# Remodelling an antibody Fv against a DUF4254 protein

The surface covered by the starting antibody ran from one helix, through a short loop at I63 to T66, into a second helical stretch. It belonged to a DUF4254 domain-containing protein from Nocardia huaxiensis. Nonpolar side chains such as target V56, I63 and M69 shared this patch with basic K52 and R67 and acidic E73 and E76.

The structures and outcomes below were all computed, so they are plausible estimates and not measurements.

Target sequence: MKLSSELWADHRRRRLEPPAPTESAFPTGEALLSAIRNHHIDDHPLTRYANKLGTVHRLLLKIPGTRTMLGIERVELIHAIDSWARTGDPTRQSCGSLGARIDLIAETQVRAYHLLMSEDPGDPRVHAAWHDLAQLVDDYTCATAESAS

Starting Fv: VH: EVQLQESGPSLVKPSQTLSLTCSVTGDSRDLFSLSWIRKFPGNKLEYMGYISWFGRTYYHPSLKSRISITRDTSKNQHYLQLSSVTTEDTATYYCANLSMAYWGEGTLVTVSA VL: DIVLTQSPATLSVTPGDSVSLSCRASQSVSDDLHWYQQKSHESPRLLIKYAKTLMSGIPSRFSGSGSGTDFTLSINSVETEDFGMYFCQQSKKLPFTFGGGTKLEIK

This is the structural model for those sequences.
Amino acid sequence: MKLSSELWADHRRRRLEPPAPTESAFPTGEALLSAIRNHHIDDHPLTRYANKLGTVHRLLLKIPGTRTMLGIERVELIHAIDSWARTGDPTRQSCGSLGARIDLIAETQVRAYHLLMSEDPGDPRVHAAWHDLAQLVDDYTCATAESAS
Amino acid sequence: EVQLQESGPSLVKPSQTLSLTCSVTGDSRDLFSLSWIRKFPGNKLEYMGYISWFGRTYYHPSLKSRISITRDTSKNQHYLQLSSVTTEDTATYYCANLSMAYWGEGTLVTVSA
Amino acid sequence: DIVLTQSPATLSVTPGDSVSLSCRASQSVSDDLHWYQQKSHESPRLLIKYAKTLMSGIPSRFSGSGSGTDFTLSINSVETEDFGMYFCQQSKKLPFTFGGGTKLEIK
């Protein structure tokens, strides 16, 4: 496929500029959280996988008796993320299992939201859950910025 | 709030393909995965397989060469095909959601010459 | 495959009696064991999930206990509407399997 000469020329001009140091092959933490909430899902493999992990964790809370099937889906999603990270692009390299990291973000966000809706806003578990989520997202952001650099 | 209904022929000849449809109605269709279960004469239940929300299938090993579970999300329908049937496939066939809390009414399929 | 053995095969009781139905697994299923009731010409009805969790709308006279390999469904003061077949089902490993059932019938 060949781009039109005008579209092609514009694309090549952007490639001649030095890439911004903050450009990444990874979605932002906010994009992941939005996808996990089923709110906005970018056309990126990781946000699509994160959206599915959010669905898995919500189902695990609400549909008892499906743990084995949902566990299989969860493991396959973790593997899909890790497979994406291992394919030949060094800018996608990250420390440890990226799939496990995104899975933990999804689990923590779903749990934090569930606790928030629990009718007891003074429960110390609400604050702890949101604090844990913030730390996990910061860790993701730092880890993926390192890999992109 | 989820209703499931099986449909298809009640009589199938040996060596033919058994084809059943499960129609799903209710508010939660977007998150719905489906299992197929059959009950033999004599009250023996067999889990046949499932299709997940994301389209992944699982098939009972004894059926793997003959079974196909598919879906059409635009029609809210799921399909079971079981090829090369024998009289041993005579059973009541059920569809059920992933938690198996909601079951269809079941449809008896008799395999007979 | 995990084999679930239910006993007894048949229980004949008078309404008001209390009964226990047994389900034994050939290997541990943790708490991934569920109980169903099926009356004549009806679909299975889920009574108990995860060995002990009573489903919404199921009368409190039903209870479940056990973990690992040995499980019990108890009905305190059987009512006439309780007669029918009872099945256990494990969801620990695929293929999921069912017990052979216990028929609860009027004496």
């Amino acid at each position: 496929m060949k781009l039109s000469s005008e579209l092609w020329a514009d694309h090549r001009r952007r490639r001649l500029e030095p890439p911004a140091p903050t450009e990444s092959a990874f979605p932002t933490g906010e994009a992941l959280l939005s996808a996990i909430r089923n709110h906005h899902i970018d056309d990126h493999p990781l946000t699509r996988y994160a959206n599915k992990l959010g669905t898995v964790h919500r189902l695990l809370l609400k549909i008892p008796g499906t743990r084995t099937m949902l566990g299989i889906e969860r493991v396959e999603l973790i593997h899909a993320i890790d497979s994406w990270a291992r394919t030949g692009d060094p800018t996608r390299q990250s420390c440890g299992s990226l799939g496990a990291r995104i899975d933990l973000i999804a689990e923590t966000q779903v749990r934090a939201y569930h606790l928030l809706m629990s009718e007891d806003p003074g429960d110390p578990r609400v604050h702890a859950a949101w604090h844990d989520l913030a730390q996990l997202v910061d860790d993701y952001t730092c880890a993926t910025a390192e890999s992109a650099s | 709030e989820v209703q499931l209904q099986e449909s298809g022929p009640s009589l199938v000849k040996p060596s033919q393909t058994l084809s059943l449809t499960c129609s799903v109605t209710g508010d939660s269709r977007d998150l719905f995965s489906l299992s197929w279960i059959r009950k033999f004469p004599g009250n023996k239940l067999e889990y046949m397989g499932y299709i997940s929300w994301f389209g992944r299938t699982y098939y009972h090993p004894s059926l793997k060469s003959r079974i196909s579970i598919t879906r059409d999300t635009s029609k809210n329908q799921h399909y079971l095909q079981l090829s090369s049937v024998t009289t041993e496939d005579t059973a009541t066939y059920y569809c059920a959601n992933l938690s198996m809390a909601y079951w269809g009414e079941g449809t008896l399929v008799t395999v007979s010459a | 495959d995990i084999v679930l053995t239910q006993s007894p095969a048949t229980l004949s009781v008078t309404p008001g009696d209390s009964v226990s139905l047994s389900c034994r697994a050939s290997q541990s299923v943790s708490d991934d064991l569920h109980w169903y009731q099926q009356k004549s010409h009806e679909s299975p009805r889920l009574l108990i999930k995860y060995a002990k969790t009573l489903m919404s709308g199921i009368p409190s006279r039903f209870s479940g206990s056990g973990s690992g390999t040995d499980f019990t469904l108890s009905i305190n003061s059987v009512e006439t509407e309780d007669f029918g077949m009872y099945f256990c089902q494990q969801s620990k490993k695929l293929p999921f399997t069912f017990g052979g059932g216990t028929k609860l019938e009027i004496k």

HC and LC denote the binder's heavy and light chains, each numbered sequentially. At the start, CDR-H2 lay against the target helices, with HC F54 resting on target K52, T55, V56 and E73. CDR-H3 met target I63, T66 and M69, while LC D31 and D32 formed salt bridges with target R67. Each mutant was built on, and compared with, the best design so far, called the template.

## HC F32L/S52T/S99N

HC F32L/S52T/S99N was computed to be strongly unfavorable. In CDR-H2, HC T52 hydrogen-bonded to target E76, where serine had bonded to E73. HC position 32 in CDR-H1 still had no stable contact, and HC position 99 in CDR-H3 stayed against target I63. The binder shifted, and HC F54 left target T55 and V56 for L77. No single replacement could be blamed.

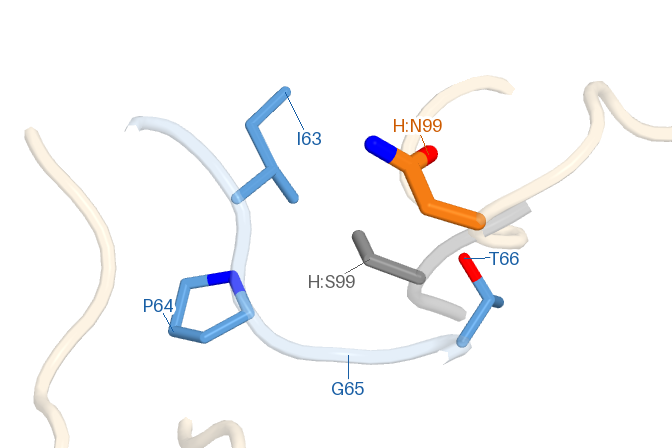
HC S99N is shown near target I63 to T66, with the old side chain in gray, the new one in orange and target residues in blue. Only one of the repeated predictions is pictured each time, with dashes for its possible hydrogen bonds; the text goes by what most predictions agree on, which may be fewer bonds.

## HC S35M/S52H/S99V

The mutant HC S35M/S52H/S99V greatly underperformed the template in silico. It had no reliable placement on the target, so its contacts could not be read. In the template, HC S35 had grazed target M69, HC S52 had bonded to target E73 and HC S99 had touched target I63. Enlarging all three serines may have crowded the interface.

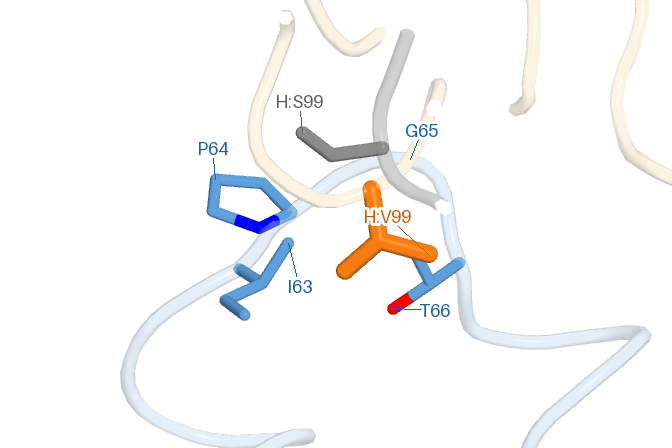
HC S99V is overlaid on the template's pose beside target I63 to T66.

## HC L31D

HC L31D, in CDR-H1, was computed to be unfavorable. Leucine had made no lasting contact, and aspartate only brushed target K52, forming no salt bridge despite the opposite charges. The binder moved, taking HC F54 off target T55 and onto L77, which suggested an indirect cost.

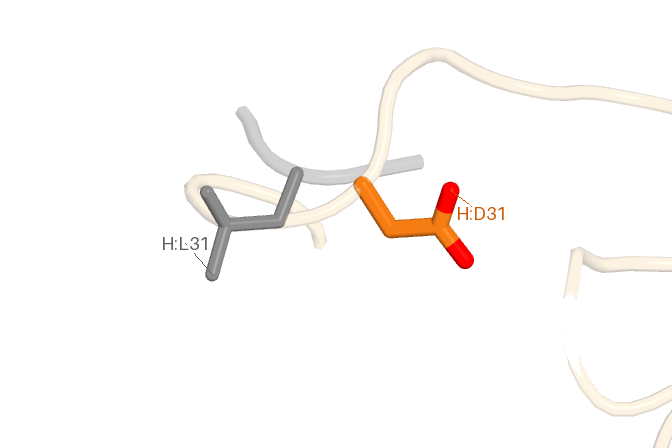
HC L31D is shown with the old binder laid onto the new pose and no target residue close enough to draw.

## HC F32L/S52T/F54L

With HC F32L/S52T/F54L, the design outperformed the template in silico, and all three replacements were carried forward. In a shifted pose, HC L32 took over the patch of target K52, T55, V56 and E73 formerly held by HC F54. HC L54 lay on target E76 and L77, and HC T52 hydrogen-bonded to E76 instead of E73. The backbones of HC R29 and S33 gained bonds to target K52 and E73, respectively, although HC R56 lost its salt bridge to E73.

The first mutant had also carried HC F32L/S52T, but kept HC F54. Removing that ring plausibly let CDR-H1 settle onto the helices, though the two mutants also differed at HC position 99.

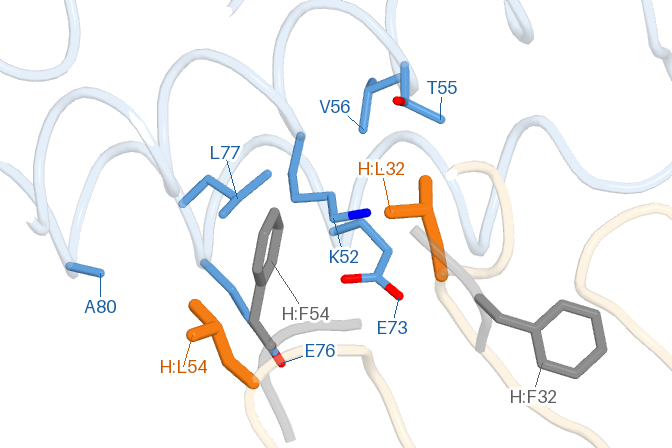
HC F54L and F32L are shown in the new pose with target K52, T55, V56, E73, E76 and L77.

## HC R29L

In silico, HC R29L underperformed the new template. This CDR-H1 arginine had touched target N38 and made a backbone hydrogen bond to K52, whereas leucine lay against target L3 and L59. The binder slid, pulling HC L32 off target K52 and T55. The new nonpolar contacts apparently did not repay that displacement.

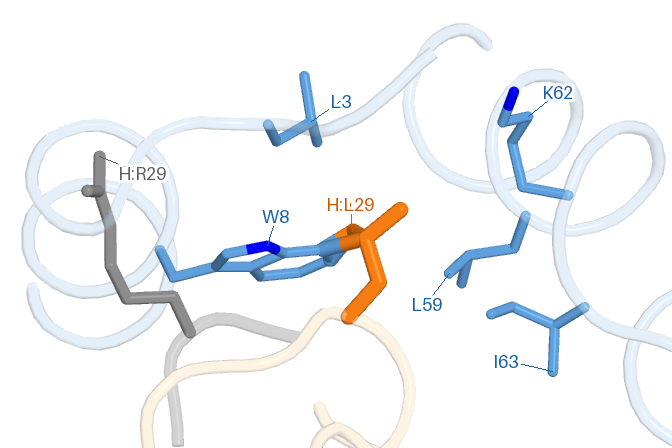
HC R29L is shown in the new pose with target L3, W8, L59, K62 and I63.

## LC D31E

The replacement LC D31E, in CDR-L1, was computed to be unfavorable. Aspartate had formed a salt bridge with target R67, but glutamate only skimmed target I63, P64 and R67. Since the charge was unchanged, the extra methylene probably put the carboxylate in a poorer position for pairing.

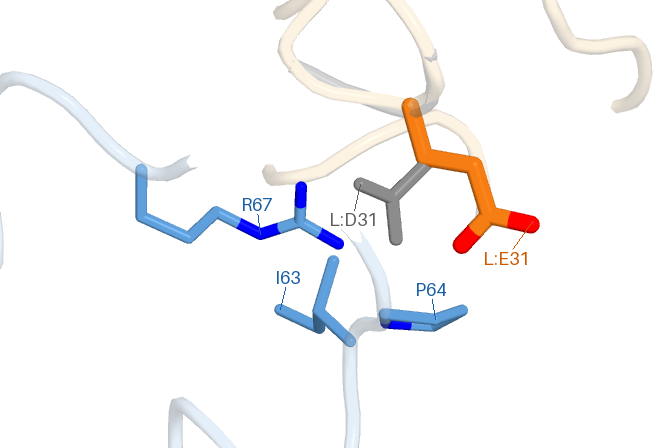
LC D31E is shown with target I63, P64 and R67.

## HC M100Y

HC M100Y, in CDR-H3, was computed to be favorable and joined the template. Methionine had hardly reached target T66, while tyrosine packed against target L59, a natural partner for a broad ring face. HC D30 also gained hydrogen bonds to target N38 and T55 and a salt bridge with R58. These gains seemed to outweigh the loss of contact between HC S33 and target E73, and between HC L98 and target L70.

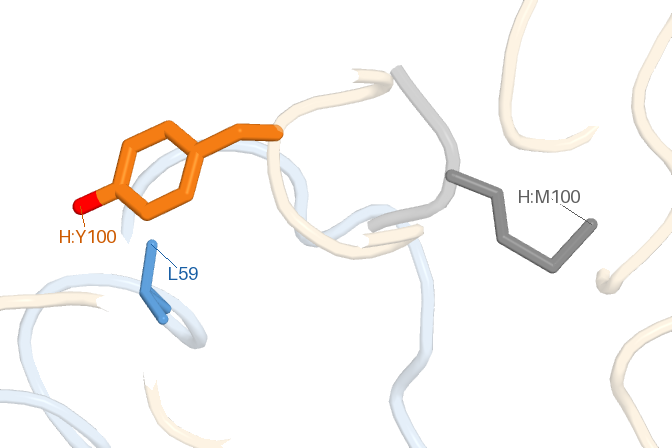
HC M100Y is shown beside target L59.

## HC D30F with LC Y50R/S91G

Combining HC D30F with LC Y50R/S91G gave a mutant that underperformed in silico. HC F30 touched target N38 but could not make the aspartate's polar bonds. In CDR-L2, LC Y50 had lain along the target loop and bonded to its backbone. Arginine kept contact with target I63 and P64, but lost those bonds and brought positive charge near target R67. LC G91 preserved the backbone bond to target T68, so the other two replacements were likelier causes, though neither was tested alone.

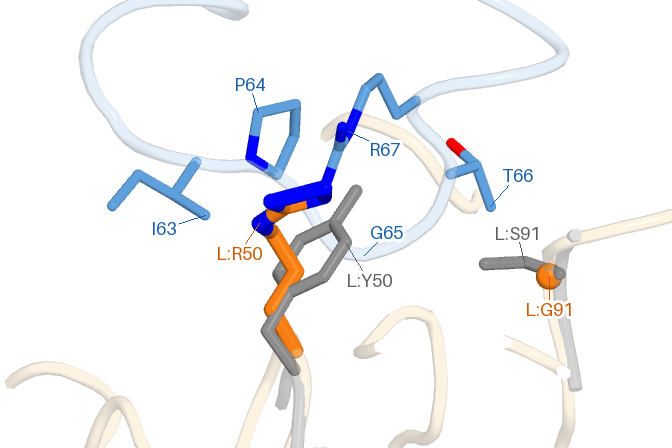
LC Y50R and S91G are shown with target I63 to R67.

## HC L54N with LC D31W/T53Y

HC L54N together with LC D31W/T53Y was computed to be highly unfavorable. No dependable pose emerged, leaving the cause uncertain. The replacements removed a leucine that had rested on target Y49, E76 and L77, removed a charge partner of target R67, and added bulk where LC T53 had met target I63.

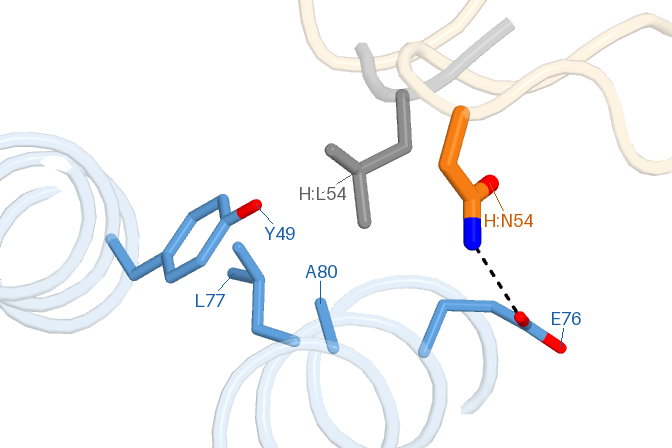
HC L54N is shown with target Y49, E76, L77 and A80.

## LC D32N

LC D32N performed about as well as the template in silico and was not kept. The salt bridge to target R67 dwindled to a faint touch, while LC Y50 gained a bond to the backbone of target G65 and HC L98 left target T66. Neighboring LC D31 may have supplied enough negative charge on its own.

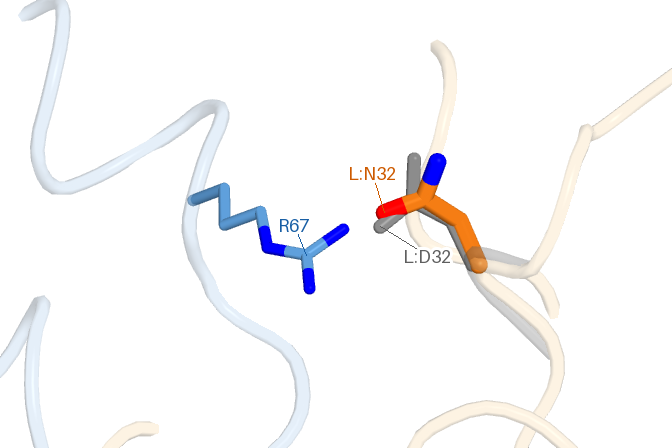
LC D32N is shown beside target R67.

## HC L98F

The CDR-H3 replacement HC L98F was computed to be roughly neutral, so leucine stayed. Leucine had contacted target T66 and M69. Phenylalanine kept only T66, while HC S99 picked up target L59, in what looked like an even trade.

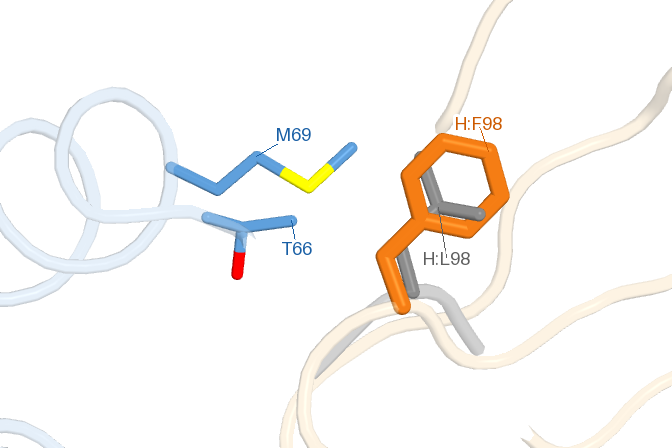
HC L98F is shown with target T66 and M69.

## HC L32W/L98V with LC F96I

The mutant carrying HC L32W/L98V and LC F96I underperformed in silico. HC W32 held none of the leucine's contacts on the target helices. HC V98 kept target M69 and made a backbone bond to T66, while LC I96, in CDR-L3, kept target M69 but lost T68. HC Y100 also came away from target L59. Tryptophan may have been too large for its site, but its share of the cost was not isolated.

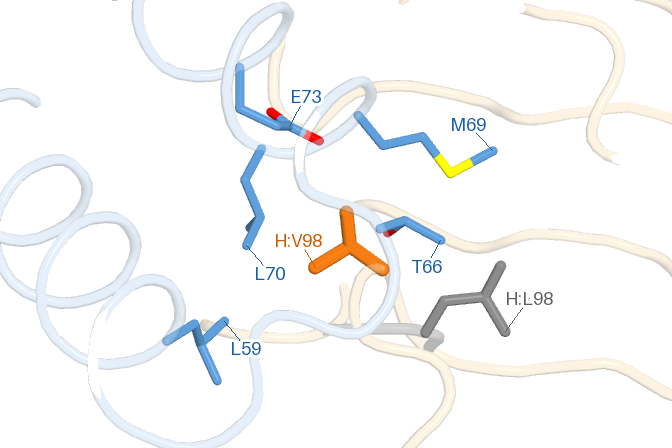
HC L98V is shown with target L59, T66, M69, L70 and E73.

## HC Y100W

HC Y100W underperformed by a wide margin in silico. Tryptophan lay on target M69 instead of L59. HC W53 gained contact with target T55, V56 and L59, but CDR-H1 lost hydrogen bonds to target N38, K52 and T55. The larger ring presumably did not fit the tyrosine's site and disturbed the neighboring loops.

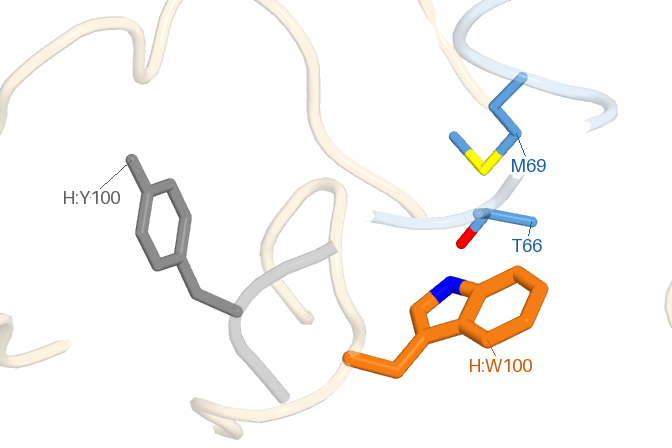
HC Y100W is shown with target T66 and M69.

## HC L32H

On its own, HC L32H was computed to be unfavorable. Histidine made no persistent contact where leucine had covered target K52, T55, V56 and E73, and HC D30 lost its links to target N38 and R58. Phenylalanine and tryptophan had also failed to engage from this position, in other backgrounds. The patch seemed to suit a branched aliphatic side chain better than a flat ring.

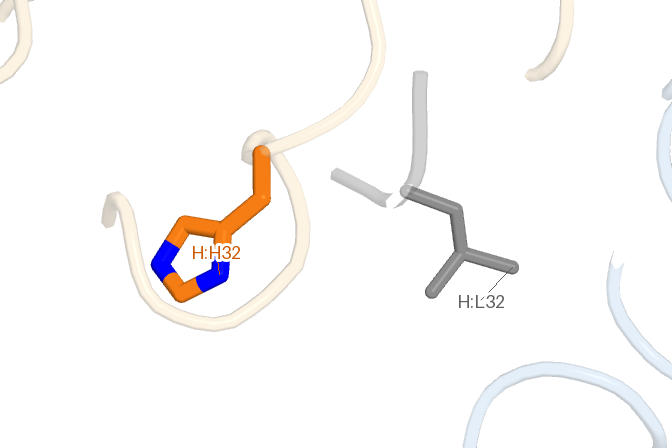
HC L32H is shown with no target residue near enough to draw.

## HC L54I/L98F with LC F96Y

The combination of HC L54I/L98F and LC F96Y was computed to be very unfavorable. Without a trustworthy pose, contacts could not explain the result. HC L98F alone had been neutral, which pointed to the other replacements or to their combination. Isoleucine's different branching might have fitted target Y49 and L77 poorly, or the added hydroxyl of LC Y96 might have crowded target T68 and M69.

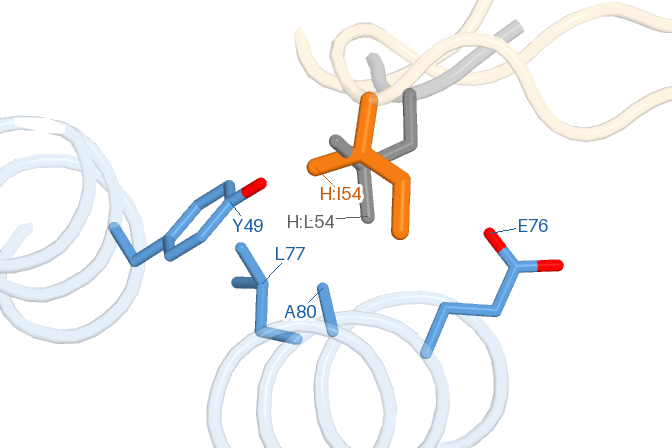
HC L54I is shown with target Y49, E76, L77 and A80.

## HC S99N

HC S99N outperformed the template in silico and was carried forward. Serine had hydrogen-bonded to target T66. Asparagine bonded to that residue's backbone and also packed against target L59, G65 and L70, so the longer side chain probably filled the space better. Nearby, LC Y50 gained a bond to the backbone of target G65 and lost one to P64, while LC H34 lost its bond to G65.

The same replacement had been part of the first mutant, where it touched only target I63. Its value appeared to depend on the surrounding residues and the pose.

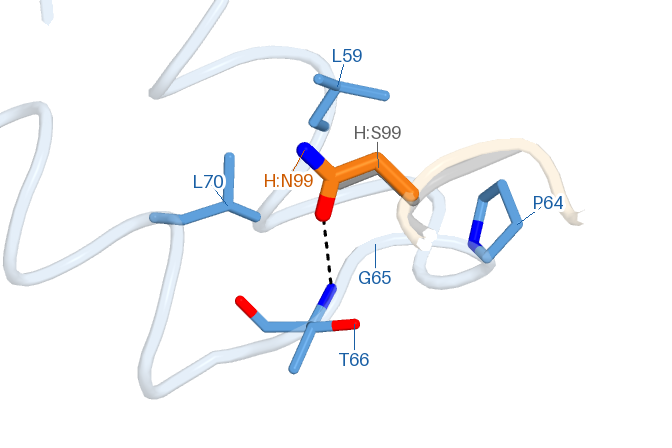
HC S99N is shown with target L59, P64, G65, T66 and L70.

## HC N99D

In silico, HC N99D was about level with the template, and asparagine was retained. Aspartate kept the packing on target L59, G65 and L70 and the bond to the T66 backbone. Shape and hydrogen bonding seemed to matter more here than charge.

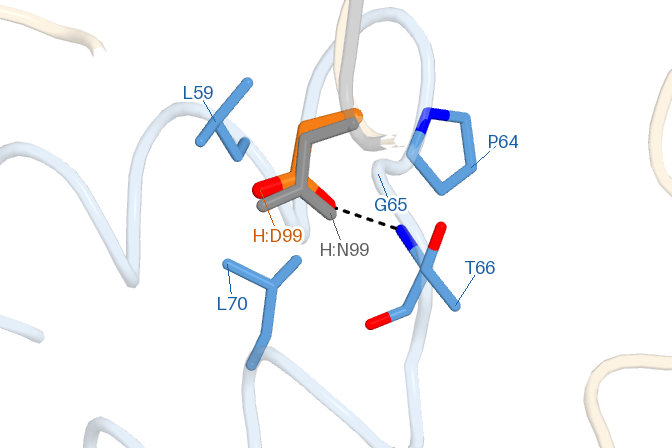
HC N99D is shown with target L59, P64, G65, T66 and L70.

## The resulting design

The best design carried HC F32L/S52T/F54L/S99N/M100Y and an unchanged LC. It far outperformed the starting Fv in silico, and its interface was predicted with confidence.

Final Fv: VH: EVQLQESGPSLVKPSQTLSLTCSVTGDSRDLLSLSWIRKFPGNKLEYMGYITWLGRTYYHPSLKSRISITRDTSKNQHYLQLSSVTTEDTATYYCANLNYAYWGEGTLVTVSA VL: DIVLTQSPATLSVTPGDSVSLSCRASQSVSDDLHWYQQKSHESPRLLIKYAKTLMSGIPSRFSGSGSGTDFTLSINSVETEDFGMYFCQQSKKLPFTFGGGTKLEIK

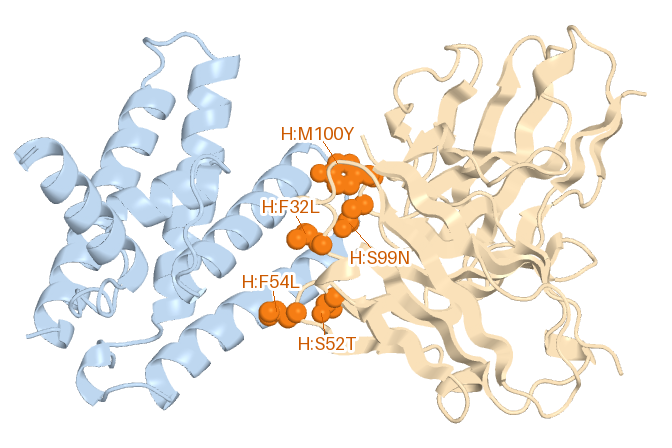
The whole complex is shown with the target in pale blue, the binder in pale orange and the side chains that differ from the start as orange spheres.

## What the predictions favored

On the target helices, the predictions favored medium-sized aliphatic side chains: HC L32 against target K52, T55, V56 and E73, and HC L54 against target Y49, E76 and L77. These arrived as a set with HC T52, which hydrogen-bonded to target E76. HC R29 and D30 added polar bonds to target K52 and T55.

Around target L59 and the adjoining loop, they favored tyrosine at HC 100 and asparagine or aspartate at HC 99, with either leucine or phenylalanine tolerated at HC 98. Target R67 was best served by a short acidic side chain at LC 31, while the charge at LC 32 appeared dispensable. LC Y50 bonded to the target backbone, LC F96 covered target T68 and M69, and the backbones of LC S91 and K92 held T68.

The predictions argued against leucine at HC 29, aspartate at HC 31, rings at HC 32, tryptophan at HC 100 and glutamate at LC 31. Less certainly, they also disfavored positive charge beside target R67. Several designs with poorer predicted binding had loosened CDR-H1, even through a replacement in another loop, so a new contact was best weighed against what it displaced.